Researcher: The nanobody covers a largely helical face of Tsr0427, a protein from Cyanophyceae, where leucines and valines lie among polar and charged side chains.

Target: MISKCFDDGPANVILDLSKIEFIDSSGLGILVQLAKKAQERQGQLQIVTNPRVTQTVKLVRLENFLSLQPDLATAIAKISGESPSQ

Starting nanobody: QVQLVESGGGLVQAGGSLRLSCTASGRITSNYAFAWFRQAPGKEREFLATVLWRDGITYYMDSVKGRFTISRDKGKNTVYLQMDSLKPEDTAVYYCTAVDFRTRENEYWGQGTQVTVSS

A model of the two together, with the target as the first chain:
Amino acid sequence: MISKCFDDGPANVILDLSKIEFIDSSGLGILVQLAKKAQERQGQLQIVTNPRVTQTVKLVRLENFLSLQPDLATAIAKISGESPSQ
Amino acid sequence: QVQLVESGGGLVQAGGSLRLSCTASGRITSNYAFAWFRQAPGKEREFLATVLWRDGITYYMDSVKGRFTISRDKGKNTVYLQMDSLKPEDTAVYYCTAVDFRTRENEYWGQGTQVTVSS
């Protein structure tokens, strides 16, 4: 579920939240902190989401700060800077 | 139900400061988020900042980052917007909002408070 490489360097992190039924305030806070830490280290936090999590992020107005992706392939492509292979 | 009442608006000179308050009535649970918006005459409503009720985690739009601070006081059921280094373009009606993002049934809005910044 959680994909993590390079814990001690510039952190590019993919979090797979596709199977979460909802995310609470504690979880949202962690996502914001991780996104900020990734930016400070010139890395990325990419989040594989689902419609319910996406709706929650939009309701709290964090959609411009959290990078939400529909699937793992798209999240990987964002980290690599390439378009996903078809 | 939640009701929101904003206060603290008024007339201030450019470079000045104001502190807006938004007091909530009703039960505020841990899955609430509060936000401040503003709407200047003839413009669309603009999101400014958000705060997560439980832990006080905040985020700001670039237009106000560094000048505005959102915060909350759980004991007073109140959210604040501290506005420093005010500019004439900050003139607007300021709105507080709240949403229970677990239930997602309602987004609550206050009636707004006018802020006018003179040159």

Numbering is sequential along each chain, with no antibody scheme. How are changes to the binder judged?

Modeller: Each trial is compared with the best design so far, initially the starting nanobody. All structures and outcomes are computed rather than measured.

Researcher: What about T50W/R54F in CDR2? Thr50 hydrogen-bonds to the backbone of target Val60, and Arg54 rests against target Ser25.

Modeller: It ranks far worse, and no reliable binding pose emerges. Tryptophan may be too bulky for threonine's place, though either change could be responsible.

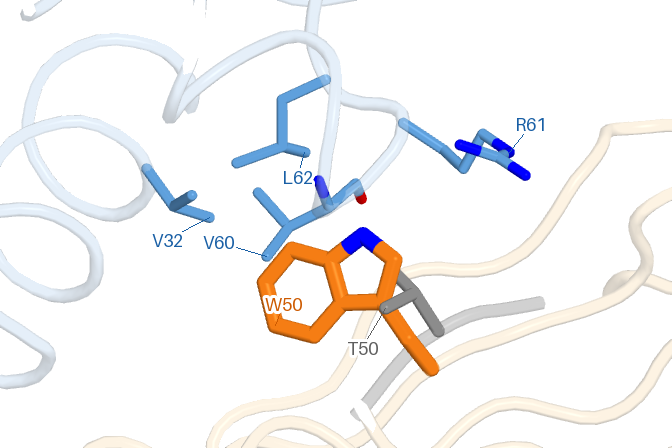
T50W near target Val60, Arg61 and Leu62, with the old side chain gray, the new one orange and target residues blue. Dashes in these pictures mark polar contacts in a single prediction; the description keeps to bonds found in a majority of the models.

Researcher: And I57T/F101Q? Ile57 in CDR2 touches target Gly29 and Val32, while Phe101 in CDR3 spans target Asp24, Ser25, Leu28, Thr56, Leu59 and Val60.

Modeller: Predicted binding is greatly reduced, and the binder's placement becomes uncertain. Both changes put polar groups against partly hydrophobic surface, which probably costs packing.

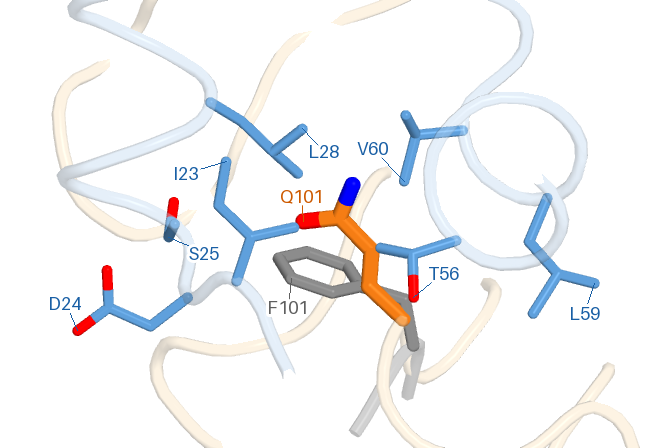
F101Q, overlaid on the earlier pose, near target Leu28, Thr56, Leu59 and Val60.

Researcher: How does L52F/R104E fare? Leu52 in CDR2 contacts target Leu28 and Val60. Arg104 in CDR3 hydrogen-bonds to target Gln55, touches Leu59 and sits near the like-charged Arg52.

Modeller: It underperforms in silico. Phe52 keeps leucine's partners, but Glu104 only grazes target Leu59. Binder Tyr59 gains a backbone bond to target Val60, while other CDR2 contacts with Ser25 and Val32 disappear, suggesting that the larger ring shifts the loop.

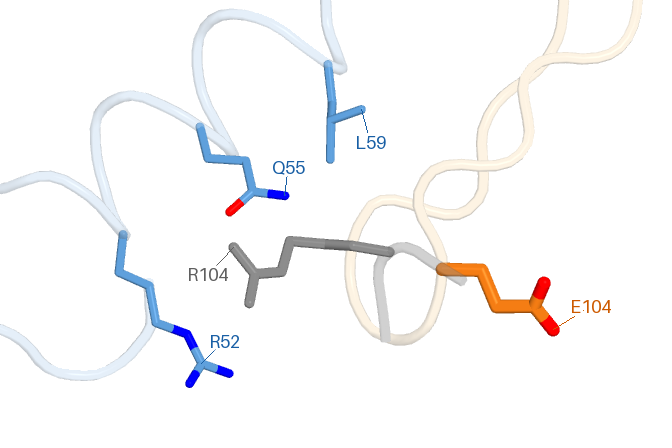
R104E near target Arg52, Gln55 and Leu59.

Researcher: What of T58P/F101Y? The backbone of Thr58 in CDR2 hydrogen-bonds to target Lys36, and Phe101 covers the patch around target Leu28.

Modeller: The calculation strongly disfavors it and finds no dependable pose. Proline may distort the CDR2 backbone, or tyrosine's hydroxyl may fit poorly.

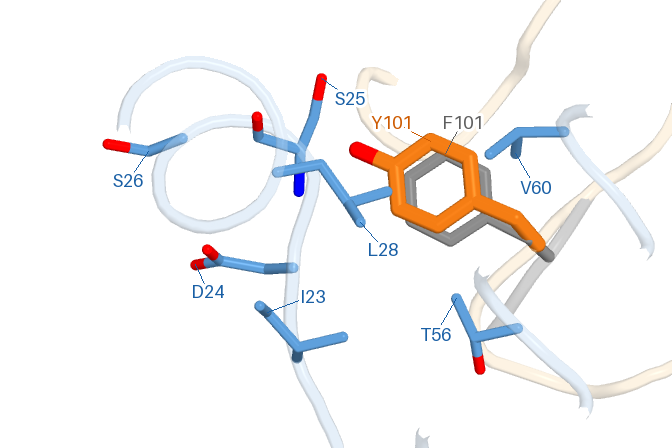
F101Y, overlaid on the earlier pose, near target Ser25, Leu28 and Val60.

Researcher: And S30V/R104E? Ser30 in CDR1 brushes target Ser25, and Arg104 lies by target Arg52, Gln55 and Leu59.

Modeller: Predicted binding is essentially unchanged, so the starting design stays. Val30 remains peripheral. Glu104 forms a salt bridge with target Arg52 and keeps the Gln55 bond, and binder Arg102's backbone also bonds to that arginine. The cost of shedding water from the charges may offset these gains.

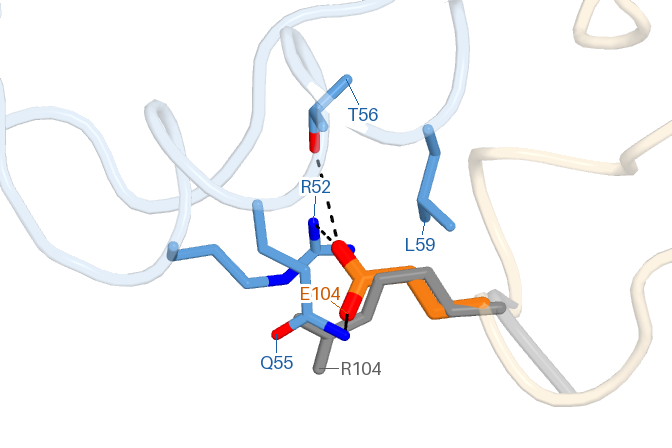
R104E near target Arg52, Gln55, Thr56 and Leu59.

Researcher: What happens with S30H/F101M? Ser30 skims target Ser25, while Phe101 reaches from target Asp24 to Leu59.

Modeller: It ranks much worse. His30 adds a backbone hydrogen bond to target Ser25, but binder Arg54 leaves that serine, and Met101 misses target Asp24 and Leu59. A flexible chain probably cannot replace the ring's broad face.

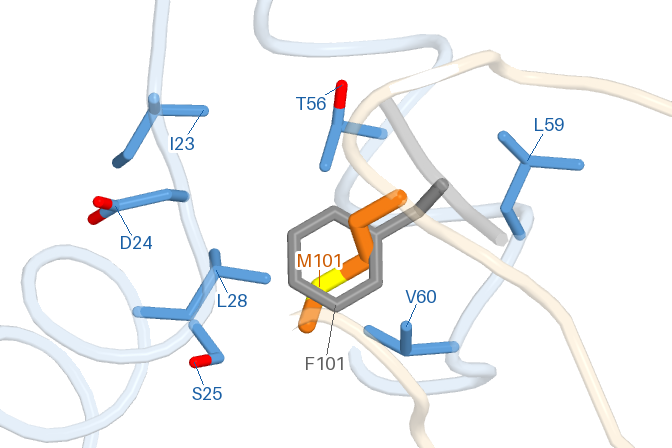
F101M near target Asp24, Leu28, Leu59 and Val60.

Researcher: How about T50V/Y59L? Thr50 bonds to the target's Val60 backbone, and Tyr59 in CDR2 lies against target Leu62 and Phe65.

Modeller: Predicted binding is reduced. Leu59 of the binder keeps tyrosine's partners, but Val50 has no hydroxyl for the bond. Binder Arg54 gains a bond to target Ser26, while Phe101 loses target Leu59. The missing hydroxyl and the smaller side chain at 59 could both contribute.

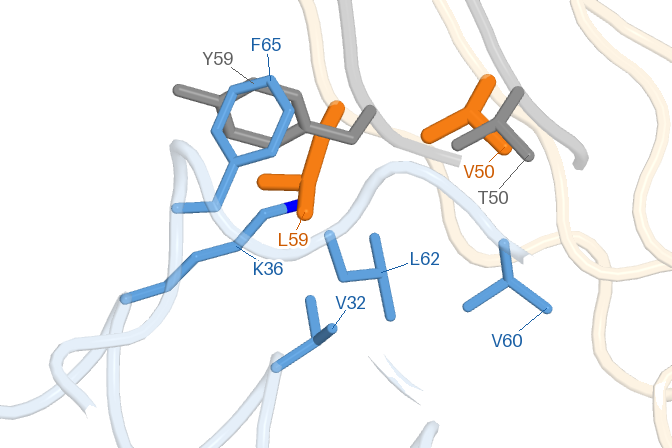
T50V/Y59L near target Val60, Leu62 and Phe65.

Researcher: And N31S/E107F? Asn31 in CDR1 hydrogen-bonds to the backbone of target Ser25, and Glu107 in CDR3 just reaches target Arg61.

Modeller: This pair underperforms badly in silico. Neither new residue holds a lasting contact. Binder Arg54 bonds to target Ser26, but contacts with target Phe22, Lys36 and Leu59 vanish. Serine may be too short, and phenylalanine removes a charge complementary to Arg61.

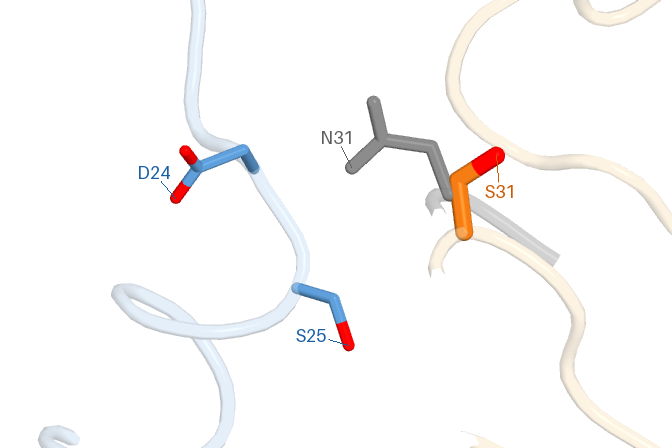
N31S near target Asp24 and Ser25.

Researcher: What about D100N/R104Q in CDR3? Asp100 has no persistent target contact, and Arg104 bonds to target Gln55 beside Arg52.

Modeller: The calculation favors it, and both changes carry forward into the best design so far. Gln104 hydrogen-bonds to target Thr56 and touches Leu59, while binder Thr50 now meets target Arg61. Glutamine plausibly relieves repulsion without introducing another charge. Asn100 still makes no lasting contact but could contribute indirectly.

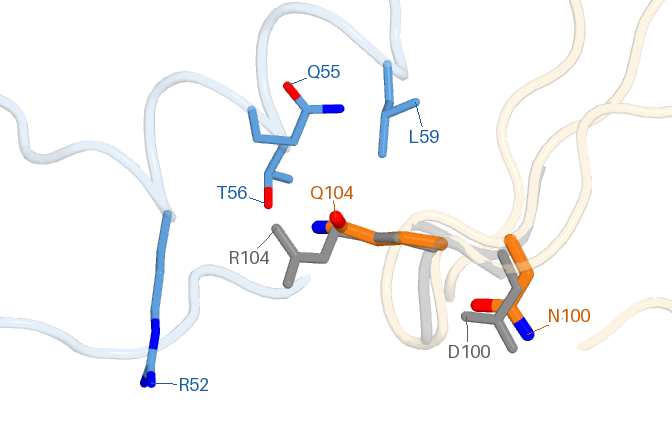
D100N/R104Q near target Arg52, Gln55, Thr56 and Leu59.

Researcher: On that background, how does L52F/Y59R do? Leu52 touches target Leu28 and Val60, and Tyr59 touches target Leu62 and Phe65.

Modeller: It ranks worse. Phe52 additionally reaches target Ser25 and Leu62, Arg59 reaches Val32, and binder Arg54 trades Ser25 for a salt bridge with Asp24. However, Thr50 loses its bond to target Val60 and its contact with Arg61. The new side chains may push it out of place.

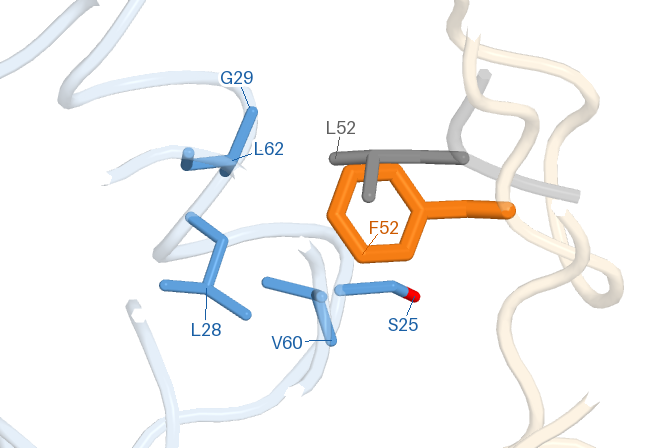
L52F near target Ser25, Leu28, Val60 and Leu62.

Researcher: And A33L/T58Y? Ala33 in CDR1 sits against target Val60, while Thr58 now only brushes target Val32 and Lys36.

Modeller: Predicted binding is sharply reduced, with no trustworthy pose. Both side chains grow, and leucine may not fit where alanine already meets the target.

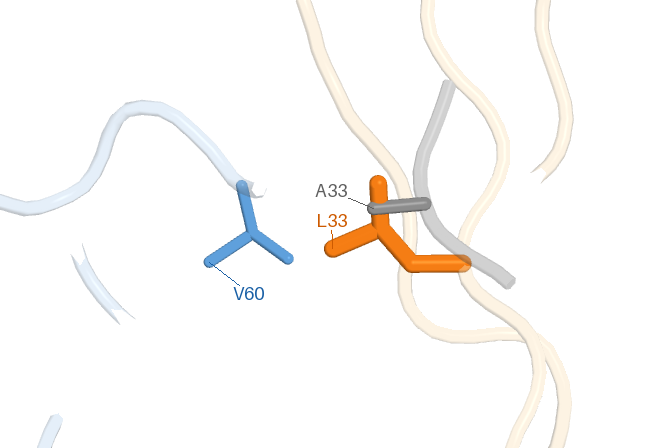
A33L beside target Val60.

Researcher: What of N31I/A33P? Asn31 bonds to the target's Ser25 backbone, and Ala33 touches target Val60.

Modeller: It is heavily disfavored by the calculation, which cannot place the binder reliably. Isoleucine's side chain cannot hydrogen-bond, and proline may deform CDR1.

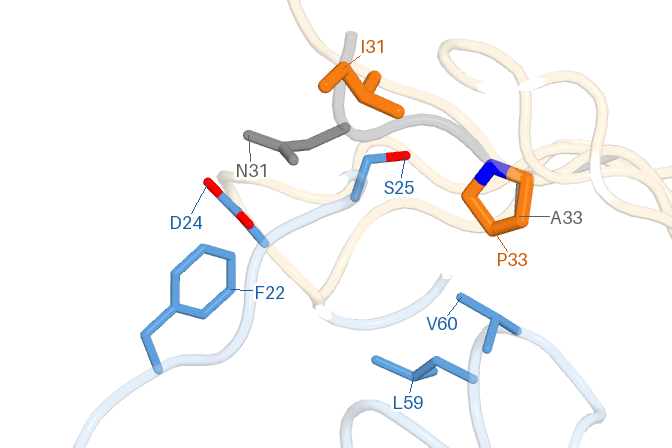
N31I/A33P, overlaid on the earlier pose, near target Ser25 and Val60.

Researcher: How does R54G/F101Y compare? Arg54 leans on target Ser25, and Phe101's patch around Leu28 now includes target Phe22.

Modeller: It underperforms in silico. Tyr101 keeps the ring's contacts and adds a bond to the target's Ser25 backbone. Gly54 scarcely reaches that serine, though binder Asp55 now touches it. Glycine may loosen CDR2, or burying the hydroxyl may cost more than its bond returns.

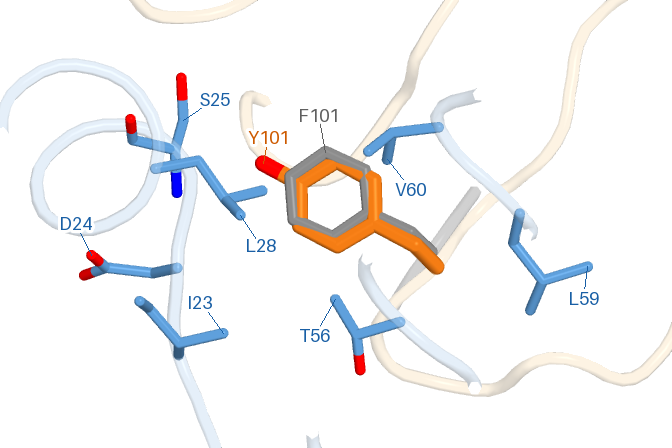
F101Y near target Ser25, Leu28, Leu59 and Val60.

Researcher: And R54D/V99I? Arg54 contacts target Ser25, and Val99 in CDR3 contacts target Leu59.

Modeller: The pair ranks worse. Asp54 makes only glancing contact with Ser25. Ile99 retains target Leu59, but binder Phe101 loses it, perhaps crowded by the extra carbon. Aspartate may also be unwelcome near target Asp24.

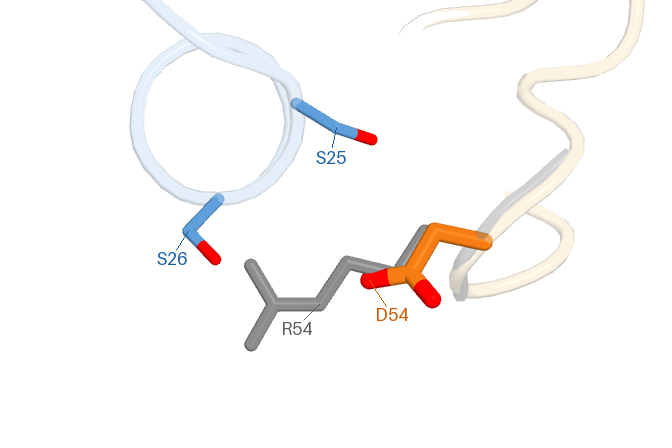
R54D near target Ser25 and Ser26.

Researcher: What about N31T/R54G? Both old residues meet target Ser25, Asn31 through a hydrogen bond.

Modeller: Predicted binding is reduced. Thr31 touches target Phe22 instead, and Gly54 hardly meets Ser25. Binder Thr50 also loses target Arg61, and Phe101 loses Leu59. A looser hold around Ser25 may shift the whole interface.

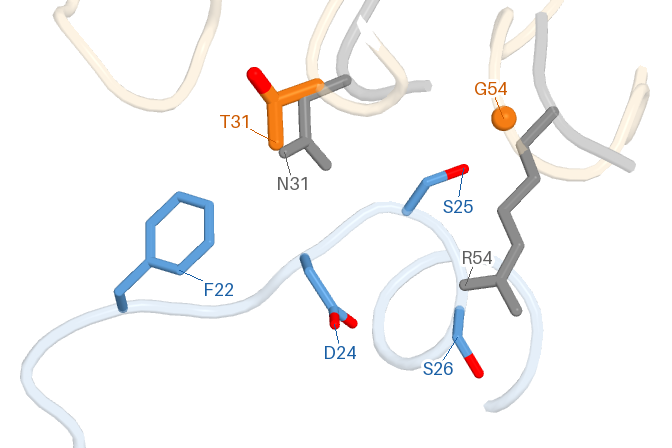
N31T/R54G near target Phe22, Asp24 and Ser25.

Researcher: And D55N/I57V in CDR2? Asp55 grazes target Ser26, and Ile57 rests on target Gly29 and Val32.

Modeller: It outperforms the best design so far in silico, and both changes are kept. Asn55 hydrogen-bonds to the target's Ser25 backbone, Val57 preserves isoleucine's contacts, and binder Leu52 now reaches Ser25 too. A neutral amide that can donate a bond, beside a smaller hydrophobic residue, may let the loop settle closer.

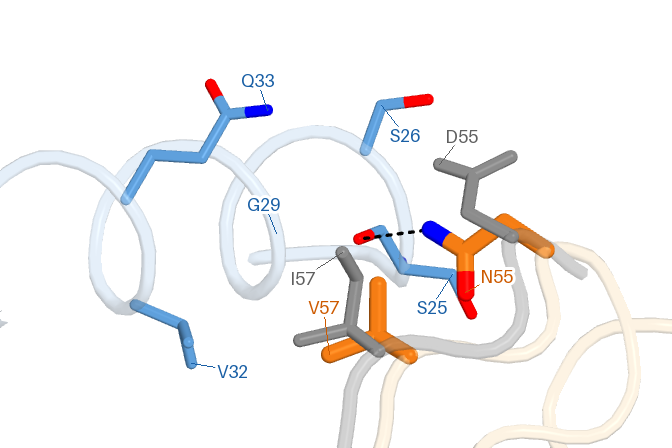
D55N/I57V near target Ser25, Ser26, Gly29 and Val32.

Researcher: Which design comes out best overall?

Modeller: The one carrying D55N/I57V/D100N/R104Q, which ranks far better than the start and has a confidently predicted interface.

Final nanobody: QVQLVESGGGLVQAGGSLRLSCTASGRITSNYAFAWFRQAPGKEREFLATVLWRNGVTYYMDSVKGRFTISRDKGKNTVYLQMDSLKPEDTAVYYCTAVNFRTQENEYWGQGTQVTVSS

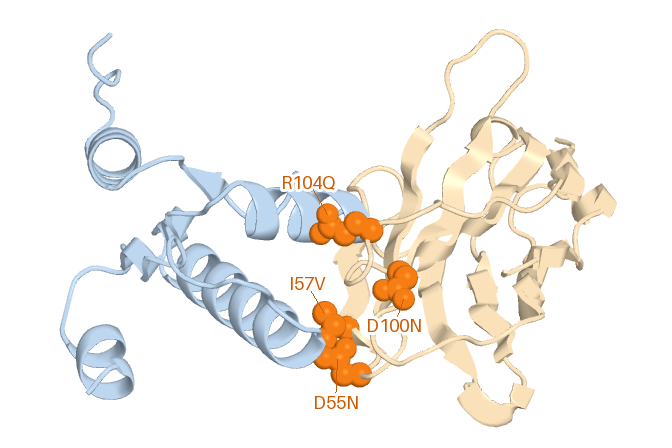
The final complex, with the target pale blue, the binder pale orange and side chains that differ from the start as orange spheres.

Researcher: So what does this target want from a binder?

Modeller: The predictions favor close hydrophobic packing bordered by neutral hydrogen-bonding groups, although paired changes leave individual contributions uncertain. Binder Phe101 covers the patch around target Leu28, Leu59 and Val60, supported by a small Ala33 and the aliphatic Leu52 and Val99. Binder Val57 suits target Gly29 and Val32, while Tyr59 offers a ring to target Leu62 and Phe65.

Among polar contacts, the predictions favor the binder's Thr50 hydroxyl for the target's Val60 backbone, Asn55 for the Ser25 backbone and Gln104 for Thr56. Target Arg61 meets the framework rings Phe37 and Phe47 and forms a salt bridge with binder Glu107, while binder Arg102 touches target Phe22.

They argue against extra bulk at binder positions 33, 50 and 52, proline at 33 or 58, and replacing Phe101. Binder Asn31 and Arg54 are not among the final design's main contacts, yet every pair replacing either ranks worse, so both look worth keeping. An added salt bridge or hydrogen bond does not by itself ensure better predicted binding, especially when existing contacts are lost.